Student: The target is a putative phosphate butyryltransferase from Pseudomonadota, possibly just one domain of it: METLTNRTFDELKVGDSASLVRTLTHRDIELFAAVSGDFNPAHVDPEFAKTDIFHGVVVHGMLGAALISTVLGTKLPGPGTIYLDQTLQFRHPVRVGDTLTVTLTVSEKMPKNHRVNLDCKAVNQKGEEVITGVATVMAPTEKISRPRVALPQVEVRDGPAQ

The starting design is an 88-residue minibinder: GYLDELKKTEKEAKELKKAAEKALKKASGAKAKRLKYIIDDLEAIIDSIEDFMKPYKAGKVSEEIMEDALEEFGEIIEDLRKRLKRLQ

This is the structural model for those sequences.
């Protein structure tokens, strides 16, 4: 079983980095729209989207940015991290099927209050920086190691939500 | 190496895409919509695999990121395979 293990404030060093790779699919967009309520036709209406945005659906900027939270909560610093602040710049549209490499790098440690700044960058498969920003967190002070919890299977079906 | 694994993964995606296209010929309504999304996702995965080869050859993608990409592609392909099976 996969185990999530953190890095404590004392273990972190400026320059430490972690990454994840995620391909964003039609299913991801539909699930994000359903849970967030963001039904902007640019994301969920192919007929509308093909008229204006390079002939296709684009991914919610915030869905792409949500991958930063994944790195913070599961990799660097990982479990026990408290998310405090996030700046974001959406530099290029993210299209359906783009594969994003999201990398966070520790840029500053503030010993009082165990705060850490991390530079955030999402780069698509063509090497373009599509999202940039800075995360501020409180890093955990104790080592945590927990098994990864299995999530329920989710199925998308056509029709109105209840 | 990683280039060989990318090519193997690309072949798997292409084979699954052909199976989805065959299923689409027999489908209508909501089932056809779901199959078209599976096909679109597979086309995008194939393109992403091909796009990754160039920066990897140029030394601009670490081996750790390449391992993560191969794992991600494999997971998506298996999820799409299960969805295709349920639609048939």
């Amino acid at each position: 079983m996969e185990t999530l293990t953190n890095r404590t404030f004392d273990e972190l060093k400026v320059g430490d980095s972690a990454s994840l790779v995620r391909t964003l699919t039609h299913r991801d967009i539909e699930l994000f729209a359903a849970v967030s309520g963001d039904f902007n036709p640019a994301h969920v209406d192919p007929e509308f989207a093909k008229t204006d945005i390079f002939h296709g659906v684009v991914v919610h900027g915030m869905l792409g940015a949500a991958l930063i939270s994944t790195v913070l909560g599961t990799k660097l610093p990982g479990p026990g991290t408290i998310y405090l602040d996030q700046t974001l710049q959406f530099r290029h549209p993210v299209r359906v099927g783009d594969t994003l490499t999201v990398t966070l790098t520790v840029s500053e440690k503030m010993p009082k209050n165990h705060r850490v700044n991390l530079d955030c960058k999402a780069v698509n498969q063509k090497g373009e920086e599509v999202i940039t920003g800075v995360a501020t967190v409180m890093a955990p002070t104790e080592k945590i190691s927990r098994p990864r919890v299995a999530l329920p299977q989710v199925e998308v079906r056509d029709g109105p939500a209840q | 190496g990683y280039l060989d694994e990318l090519k193997k993964t690309e072949k798997e995606a292409k084979e699954l895409k052909k199976a989805a296209e065959k299923a689409l010929k027999k489908a209508s309504g909501a089932k056809a919509k779901r199959l078209k999304y599976i096909i679109d996702d597979l086309e995008a995965i194939i393109d992403s695999i091909e796009d990754f080869m160039k920066p990897y050859k140029a030394g601009k993608v670490s081996e750790e990121i390449m391992e993560d990409a191969l794992e991600e592609f494999g997971e998506i392909i298996e999820d799409l395979r299960k969805r295709l099976k349920r639609l048939q």

How does it sit?

Tutor: All structures and binding outcomes here are computed, not measured. The binder's second helix runs from the target's Asp158, Glu30 and His26 across to Gly97, Thr99 and Gln125. Its third helix covers the target strand from Val21 to Thr23 and reaches Arg27 and Glu155. This design is our first incumbent, the best so far, on which each variant is built and against which it is compared.

Student: Take p.Tyr37Asn with p.Glu72Trp. Binder Tyr37 rests on target His26 and Glu30, while Glu72 touches Val21, salt-bridges Arg22 and hydrogen-bonds to the Thr23 backbone.

Tutor: The variant ranks worse. The binder shifts, Asn37 keeps only His26, and Trp72 merely leans on Arg22. Losing the glutamate's polar bonds probably hurts, though either mutation could be responsible.

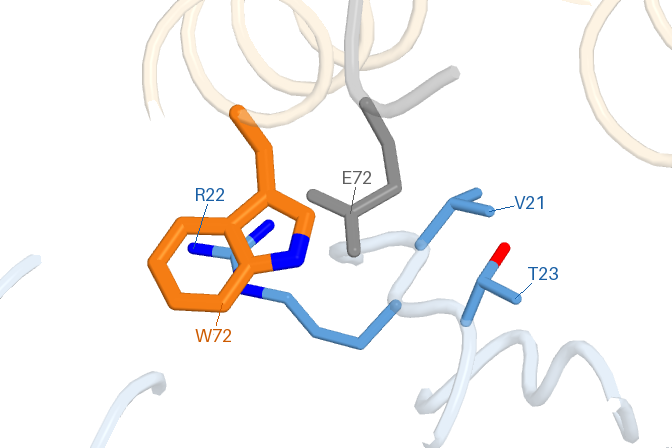
Binder p.Glu72Trp beside target Val21, Arg22 and Thr23, with the old side chain gray, the new one orange and target residues blue. These views use one predicted model apiece and draw its polar contacts as dashes; some don't hold up in repeat predictions, and the text doesn't count them.

Student: What about p.Ala44Thr with p.Ser48Leu? Ala44 touches target Gly97, and Ser48 hydrogen-bonds to that residue's backbone and to Thr99.

Tutor: Predicted binding is weaker. The pose moves, leaving Thr44 grazing target Thr23 and Thr25, and Leu48 against Thr23. Leucine cannot replace serine's hydrogen bonds, and the added bulk may fit poorly.

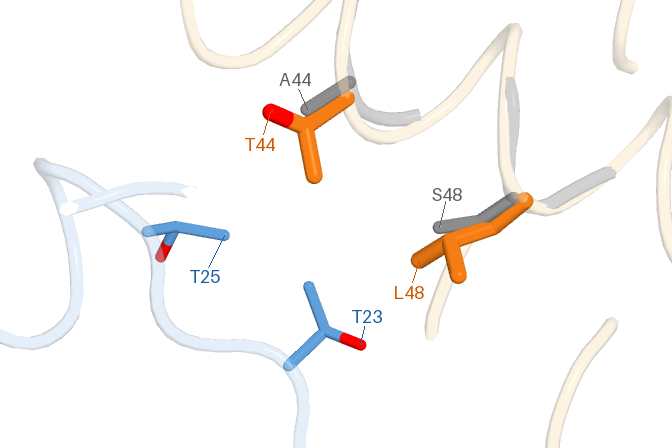
Binder p.Ser48Leu and p.Ala44Thr near target Thr23 and Thr25, with the old binder laid onto the new pose.

Student: And p.Phe73Tyr, where the third helix packs against target Thr99?

Tutor: It ranks far better and becomes the incumbent. Tyr73 lies against target Thr23 and hydrogen-bonds to Thr99. The added hydroxyl seems to give this threonine a polar partner while preserving ring packing.

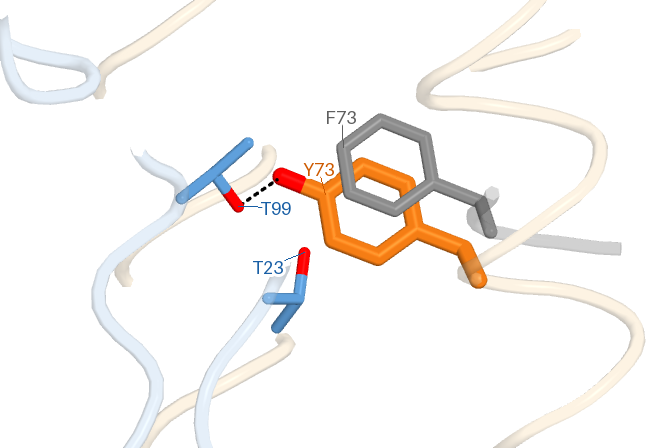
Binder p.Phe73Tyr with target Thr23 and Thr99.

Student: Next come p.Glu75Arg and p.Ile76Val. Glu75 has no stable partner, and Ile76 touches target Thr23 and Thr25.

Tutor: The pair is predicted to bind more tightly, so both carry forward. Val76 keeps Thr23, and binder Ile45 now reaches it too, perhaps because the helices settle differently. Arg75 sits near target Arg22, a like charge, which does not explain the gain.

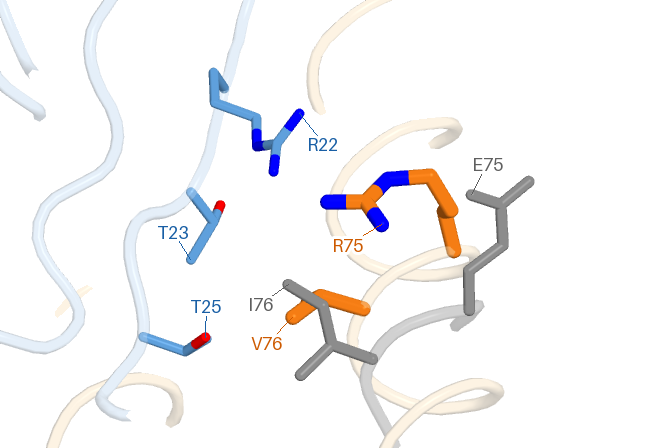
Binder p.Ile76Val and p.Glu75Arg with target Arg22, Thr23 and Thr25.

Student: How about p.Asp40Glu with p.Asp51Tyr? In the incumbent, Asp40 packs against and hydrogen-bonds to target His26, and Asp51 meets Gln125 and Lys126.

Tutor: That ranks worse. Glu40 retains the hydrogen bond but not the packing, and Tyr51 touches the same loop residues. Removing a negative charge beside the target's lysine may contribute.

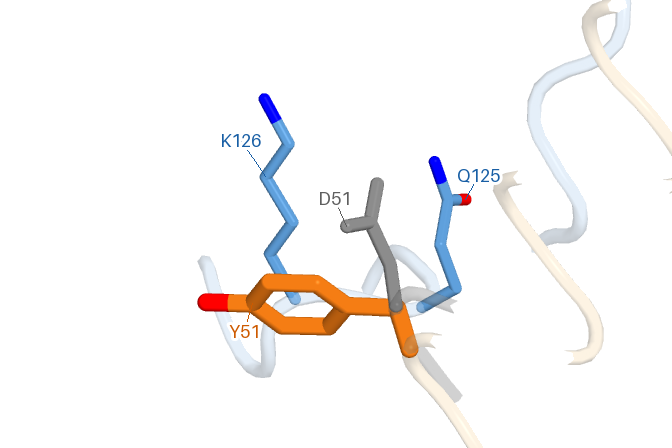
Binder p.Asp51Tyr with target Gln125 and Lys126.

Student: Lys33 lies against target Asp158 and forms a salt bridge with it. What does p.Lys33Arg do?

Tutor: The ranking hardly moves, so the incumbent stays. Arginine preserves the bridge, suggesting that either positive side chain serves.

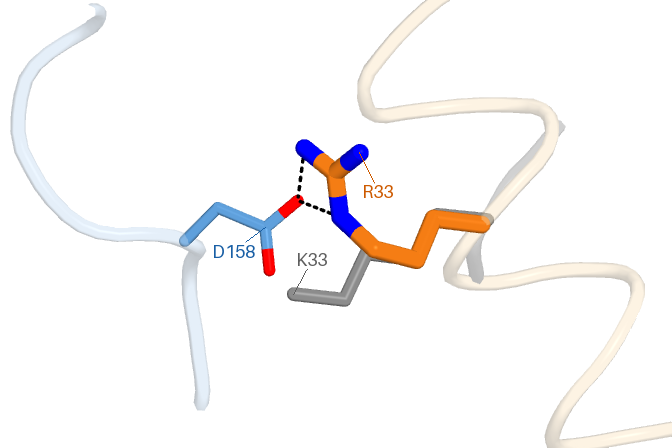
Binder p.Lys33Arg with target Asp158.

Student: Consider p.Asp68Asn with p.Val76Glu. The old residues touch target Val21 and Thr23, respectively.

Tutor: This variant ranks far worse. Both contacts survive, but Glu76 brings a negative charge close to target Asp28. Repulsion is a plausible cause, although Asn68 may share the blame.

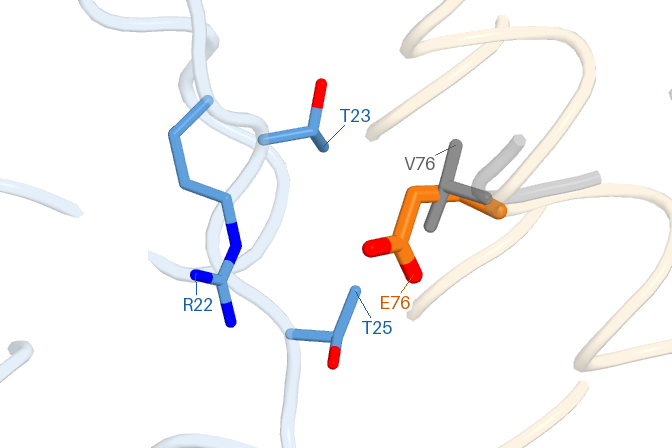
Binder p.Val76Glu with target Arg22, Thr23 and Thr25.

Student: And p.Arg34Asn with p.Tyr73Asn? Arg34 bridges to target Glu30 and Asp158, and Tyr73 now both packs against and bonds to Thr99.

Tutor: Together they weaken predicted binding. Asn34 only brushes Asp158, and Asn73 bonds to target Thr23 instead of Thr99. The lost salt bridges and the lost ring could each matter.

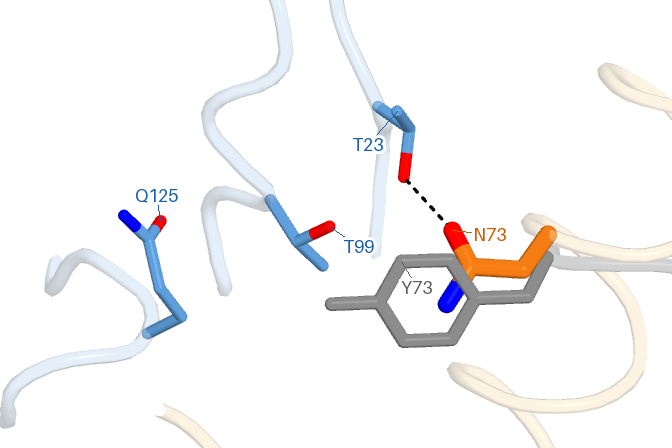
Binder p.Tyr73Asn with target Thr23, Thr99 and Gln125.

Student: What about p.Tyr73Phe alone, at that same Thr99 contact?

Tutor: It ranks worse. Phenylalanine still packs against target Thr99 but cannot hydrogen-bond to it. Since only the hydroxyl differs, this supports its role in the earlier gain.

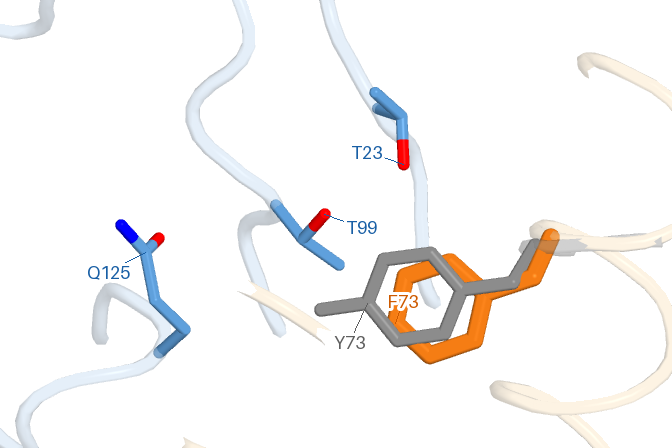
Binder p.Tyr73Phe with target Thr23, Thr99 and Gln125.

Student: Phe52 rests on target Gln125. How does p.Phe52Ser fare?

Tutor: About the same, and it is not kept. Serine scarcely reaches Gln125, while binder Pro55 picks up target Lys126. A large hydrophobic ring appears dispensable beside this polar loop.

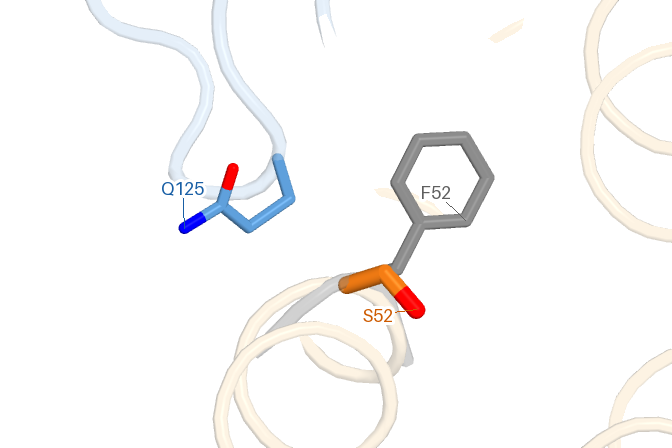
Binder p.Phe52Ser with target Gln125.

Student: Then take p.Ala44Gly with p.Phe52His. Ala44 currently touches target Val96, and Phe52 still touches Gln125.

Tutor: The pair ranks better and gives us a new incumbent. Gly44 just skims target Val96 and Gly97, His52 keeps Gln125, and binder Arg83 gains a salt bridge to target Glu155. Glycine may allow a closer approach, or histidine may suit the polar loop, but their effects cannot be separated.

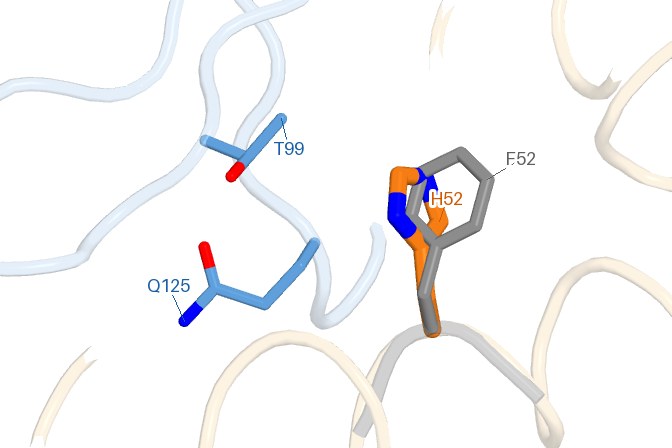
Binder p.Phe52His with target Thr99 and Gln125.

Student: What of p.Gly44Asp with p.Glu72Ala? Gly44 makes only that light contact, while Glu72 spans target Val21 to Thr23 with its salt bridge and backbone bond.

Tutor: They are predicted to bind more weakly. Asp44 meets the nonpolar target Val96, and Ala72 retains only Val21. As with tryptophan at 72, the polar bonds vanish, a likely cost, though again a second mutation clouds the reading.

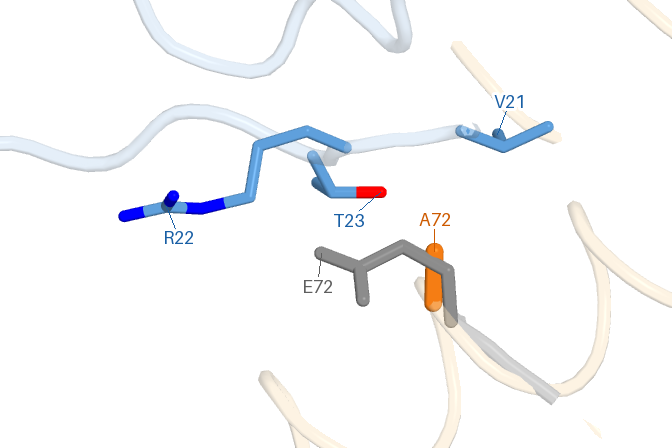
Binder p.Glu72Ala with target Val21, Arg22 and Thr23.

Student: Asp68 touches target Val21. What happens with p.Asp68Met?

Tutor: Its rank is essentially unchanged, and the incumbent stands. Methionine stretches across target Ser19, Leu20 and Val21, so wider contact along this strand apparently adds little.

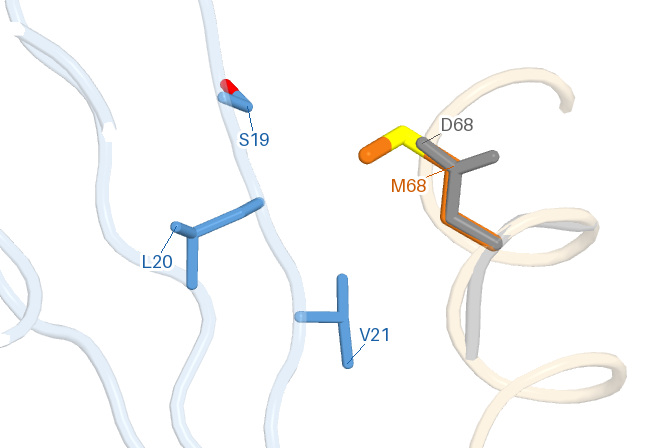
Binder p.Asp68Met with target Ser19, Leu20 and Val21.

Student: Now p.Tyr37Arg with p.Arg86Ile. Tyr37 covers target His26, Glu30 and Pro46, and Arg86 bridges to Glu155.

Tutor: They come out level with the incumbent and are not adopted. Arg37 keeps His26 and Glu30 and adds a salt bridge to the latter, while Ile86 has no lasting contact. One bridge may offset the other, or neither may matter much.

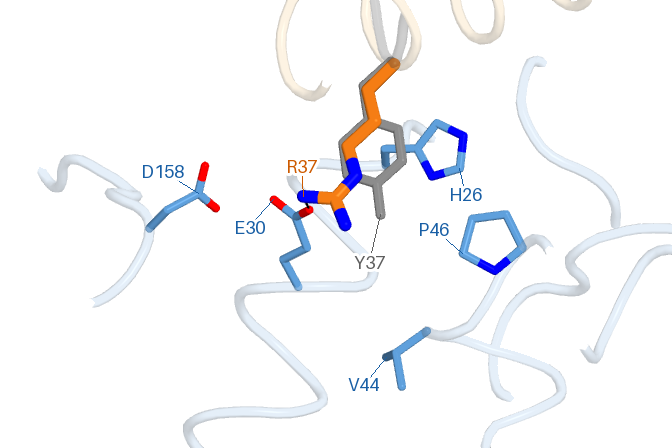
Binder p.Tyr37Arg with target His26, Glu30, Val44, Pro46 and Asp158.

Student: And p.Tyr37Leu with p.Tyr73Phe, changing the tyrosines at that His26 patch and at target Thr99?

Tutor: This combination ranks worse. Leu37 reaches only His26, and Phe73 hardly meets target Thr23 or Thr99. Phe73 was already unfavorable alone, so the leucine's own cost is uncertain.

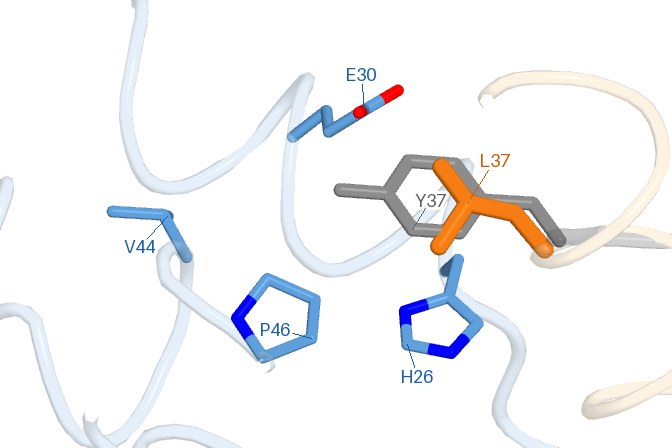
Binder p.Tyr37Leu with target His26, Glu30, Val44 and Pro46.

Student: Ser48 hydrogen-bonds to target Thr99 and touches Gln125. What about p.Ser48Asn?

Tutor: Predicted binding weakens. Asn48 bonds to target Asp98, Gln125 and the Gly97 backbone, but gives up Thr99, and binder Asp51 loses Gln125. Serine's small size and its particular partner may count for more than additional hydrogen bonds.

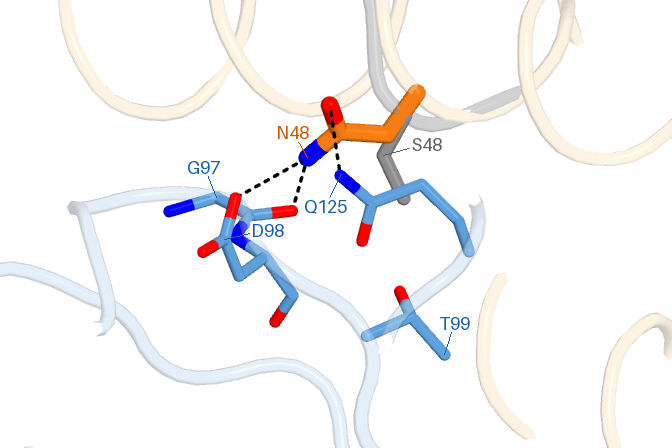
Binder p.Ser48Asn with target Gly97, Asp98, Thr99 and Gln125.

Student: Suppose p.Tyr73Phe comes with p.Asp79Glu. Tyr73 holds target Thr99, and Asp79 is only just in reach of Arg27.

Tutor: The variant ranks worse. Glu79 forms a salt bridge with Arg27, but binder Arg83 loses its bridge to target Glu155, and Phe73 packs without a hydrogen bond. The new bridge seemingly cannot make up for those losses.

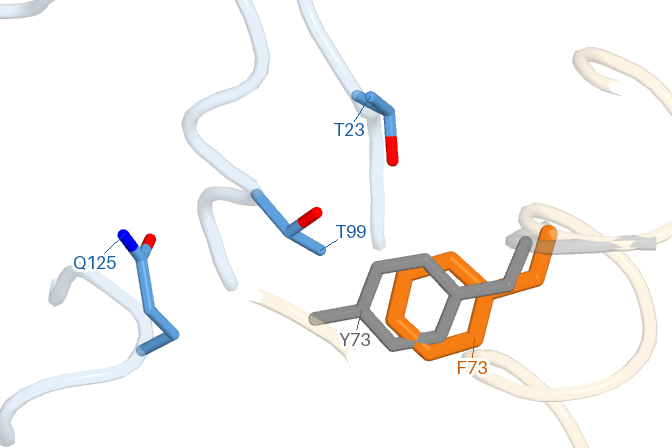
Binder p.Tyr73Phe with target Thr23, Thr99 and Gln125.

Student: Pro55 lightly touches target Gln125 and Lys126. What does p.Pro55Gln do?

Tutor: It makes no appreciable difference to the ranking. Gln55 packs against Lys126 and bonds to its backbone, but a bond at the interface's edge may gain little over one to water.

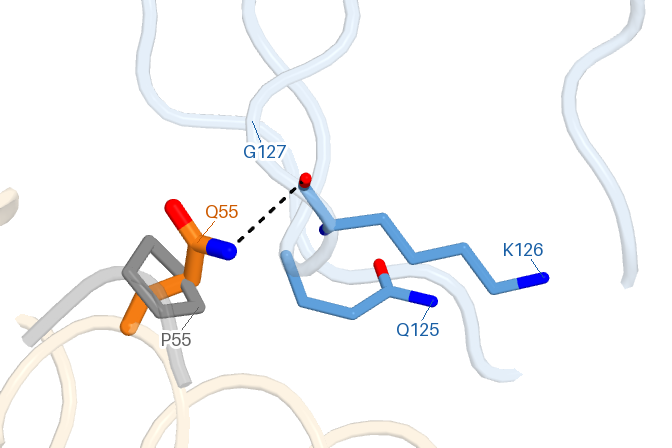
Binder p.Pro55Gln with target Gln125, Lys126 and Gly127.

Student: Which design is best overall?

Tutor: The incumbent with p.Ala44Gly, p.Phe52His, p.Phe73Tyr, p.Glu75Arg and p.Ile76Val. It ranks far better than the start, and its interface is confidently predicted: GYLDELKKTEKEAKELKKAAEKALKKASGAKAKRLKYIIDDLEGIIDSIEDHMKPYKAGKVSEEIMEDALEEYGRVIEDLRKRLKRLQ

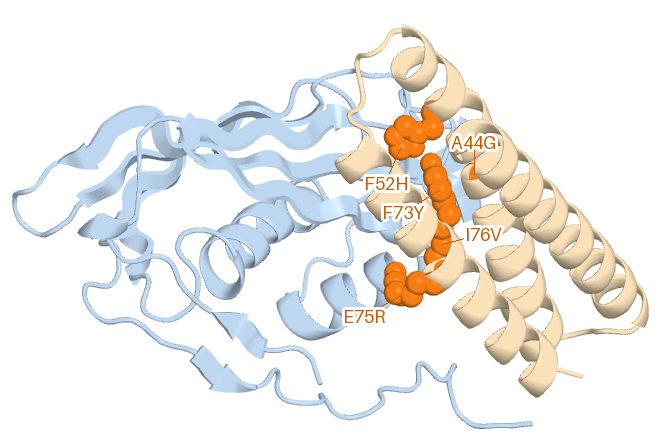
The whole final complex, with the target pale blue, the binder pale orange and side chains that differ from the start as orange spheres.

Student: So what does this target want from a binder?

Tutor: The predictions most clearly favor hydroxyl partners for target Thr99: tyrosine at binder position 73 and a small serine at 48. With less certainty, because the mutations came in pairs, they favor glutamate at 72 for target Arg22 and the Thr23 backbone, a compact nonpolar residue at 76, glycine at 44 together with histidine at 52, and the existing aspartates at 40 and 51.

Near target Glu30 and Asp158, they support positive side chains at binder positions 33 and 34, and a long one, tyrosine or perhaps arginine, at 37. Extra contacts from 55 or 68 bring no predicted gain. The changes to avoid are removing the hydroxyl at 73, enlarging 48 and, probably, stripping the charge from 72 or placing an acid at 76, close to target Asp28.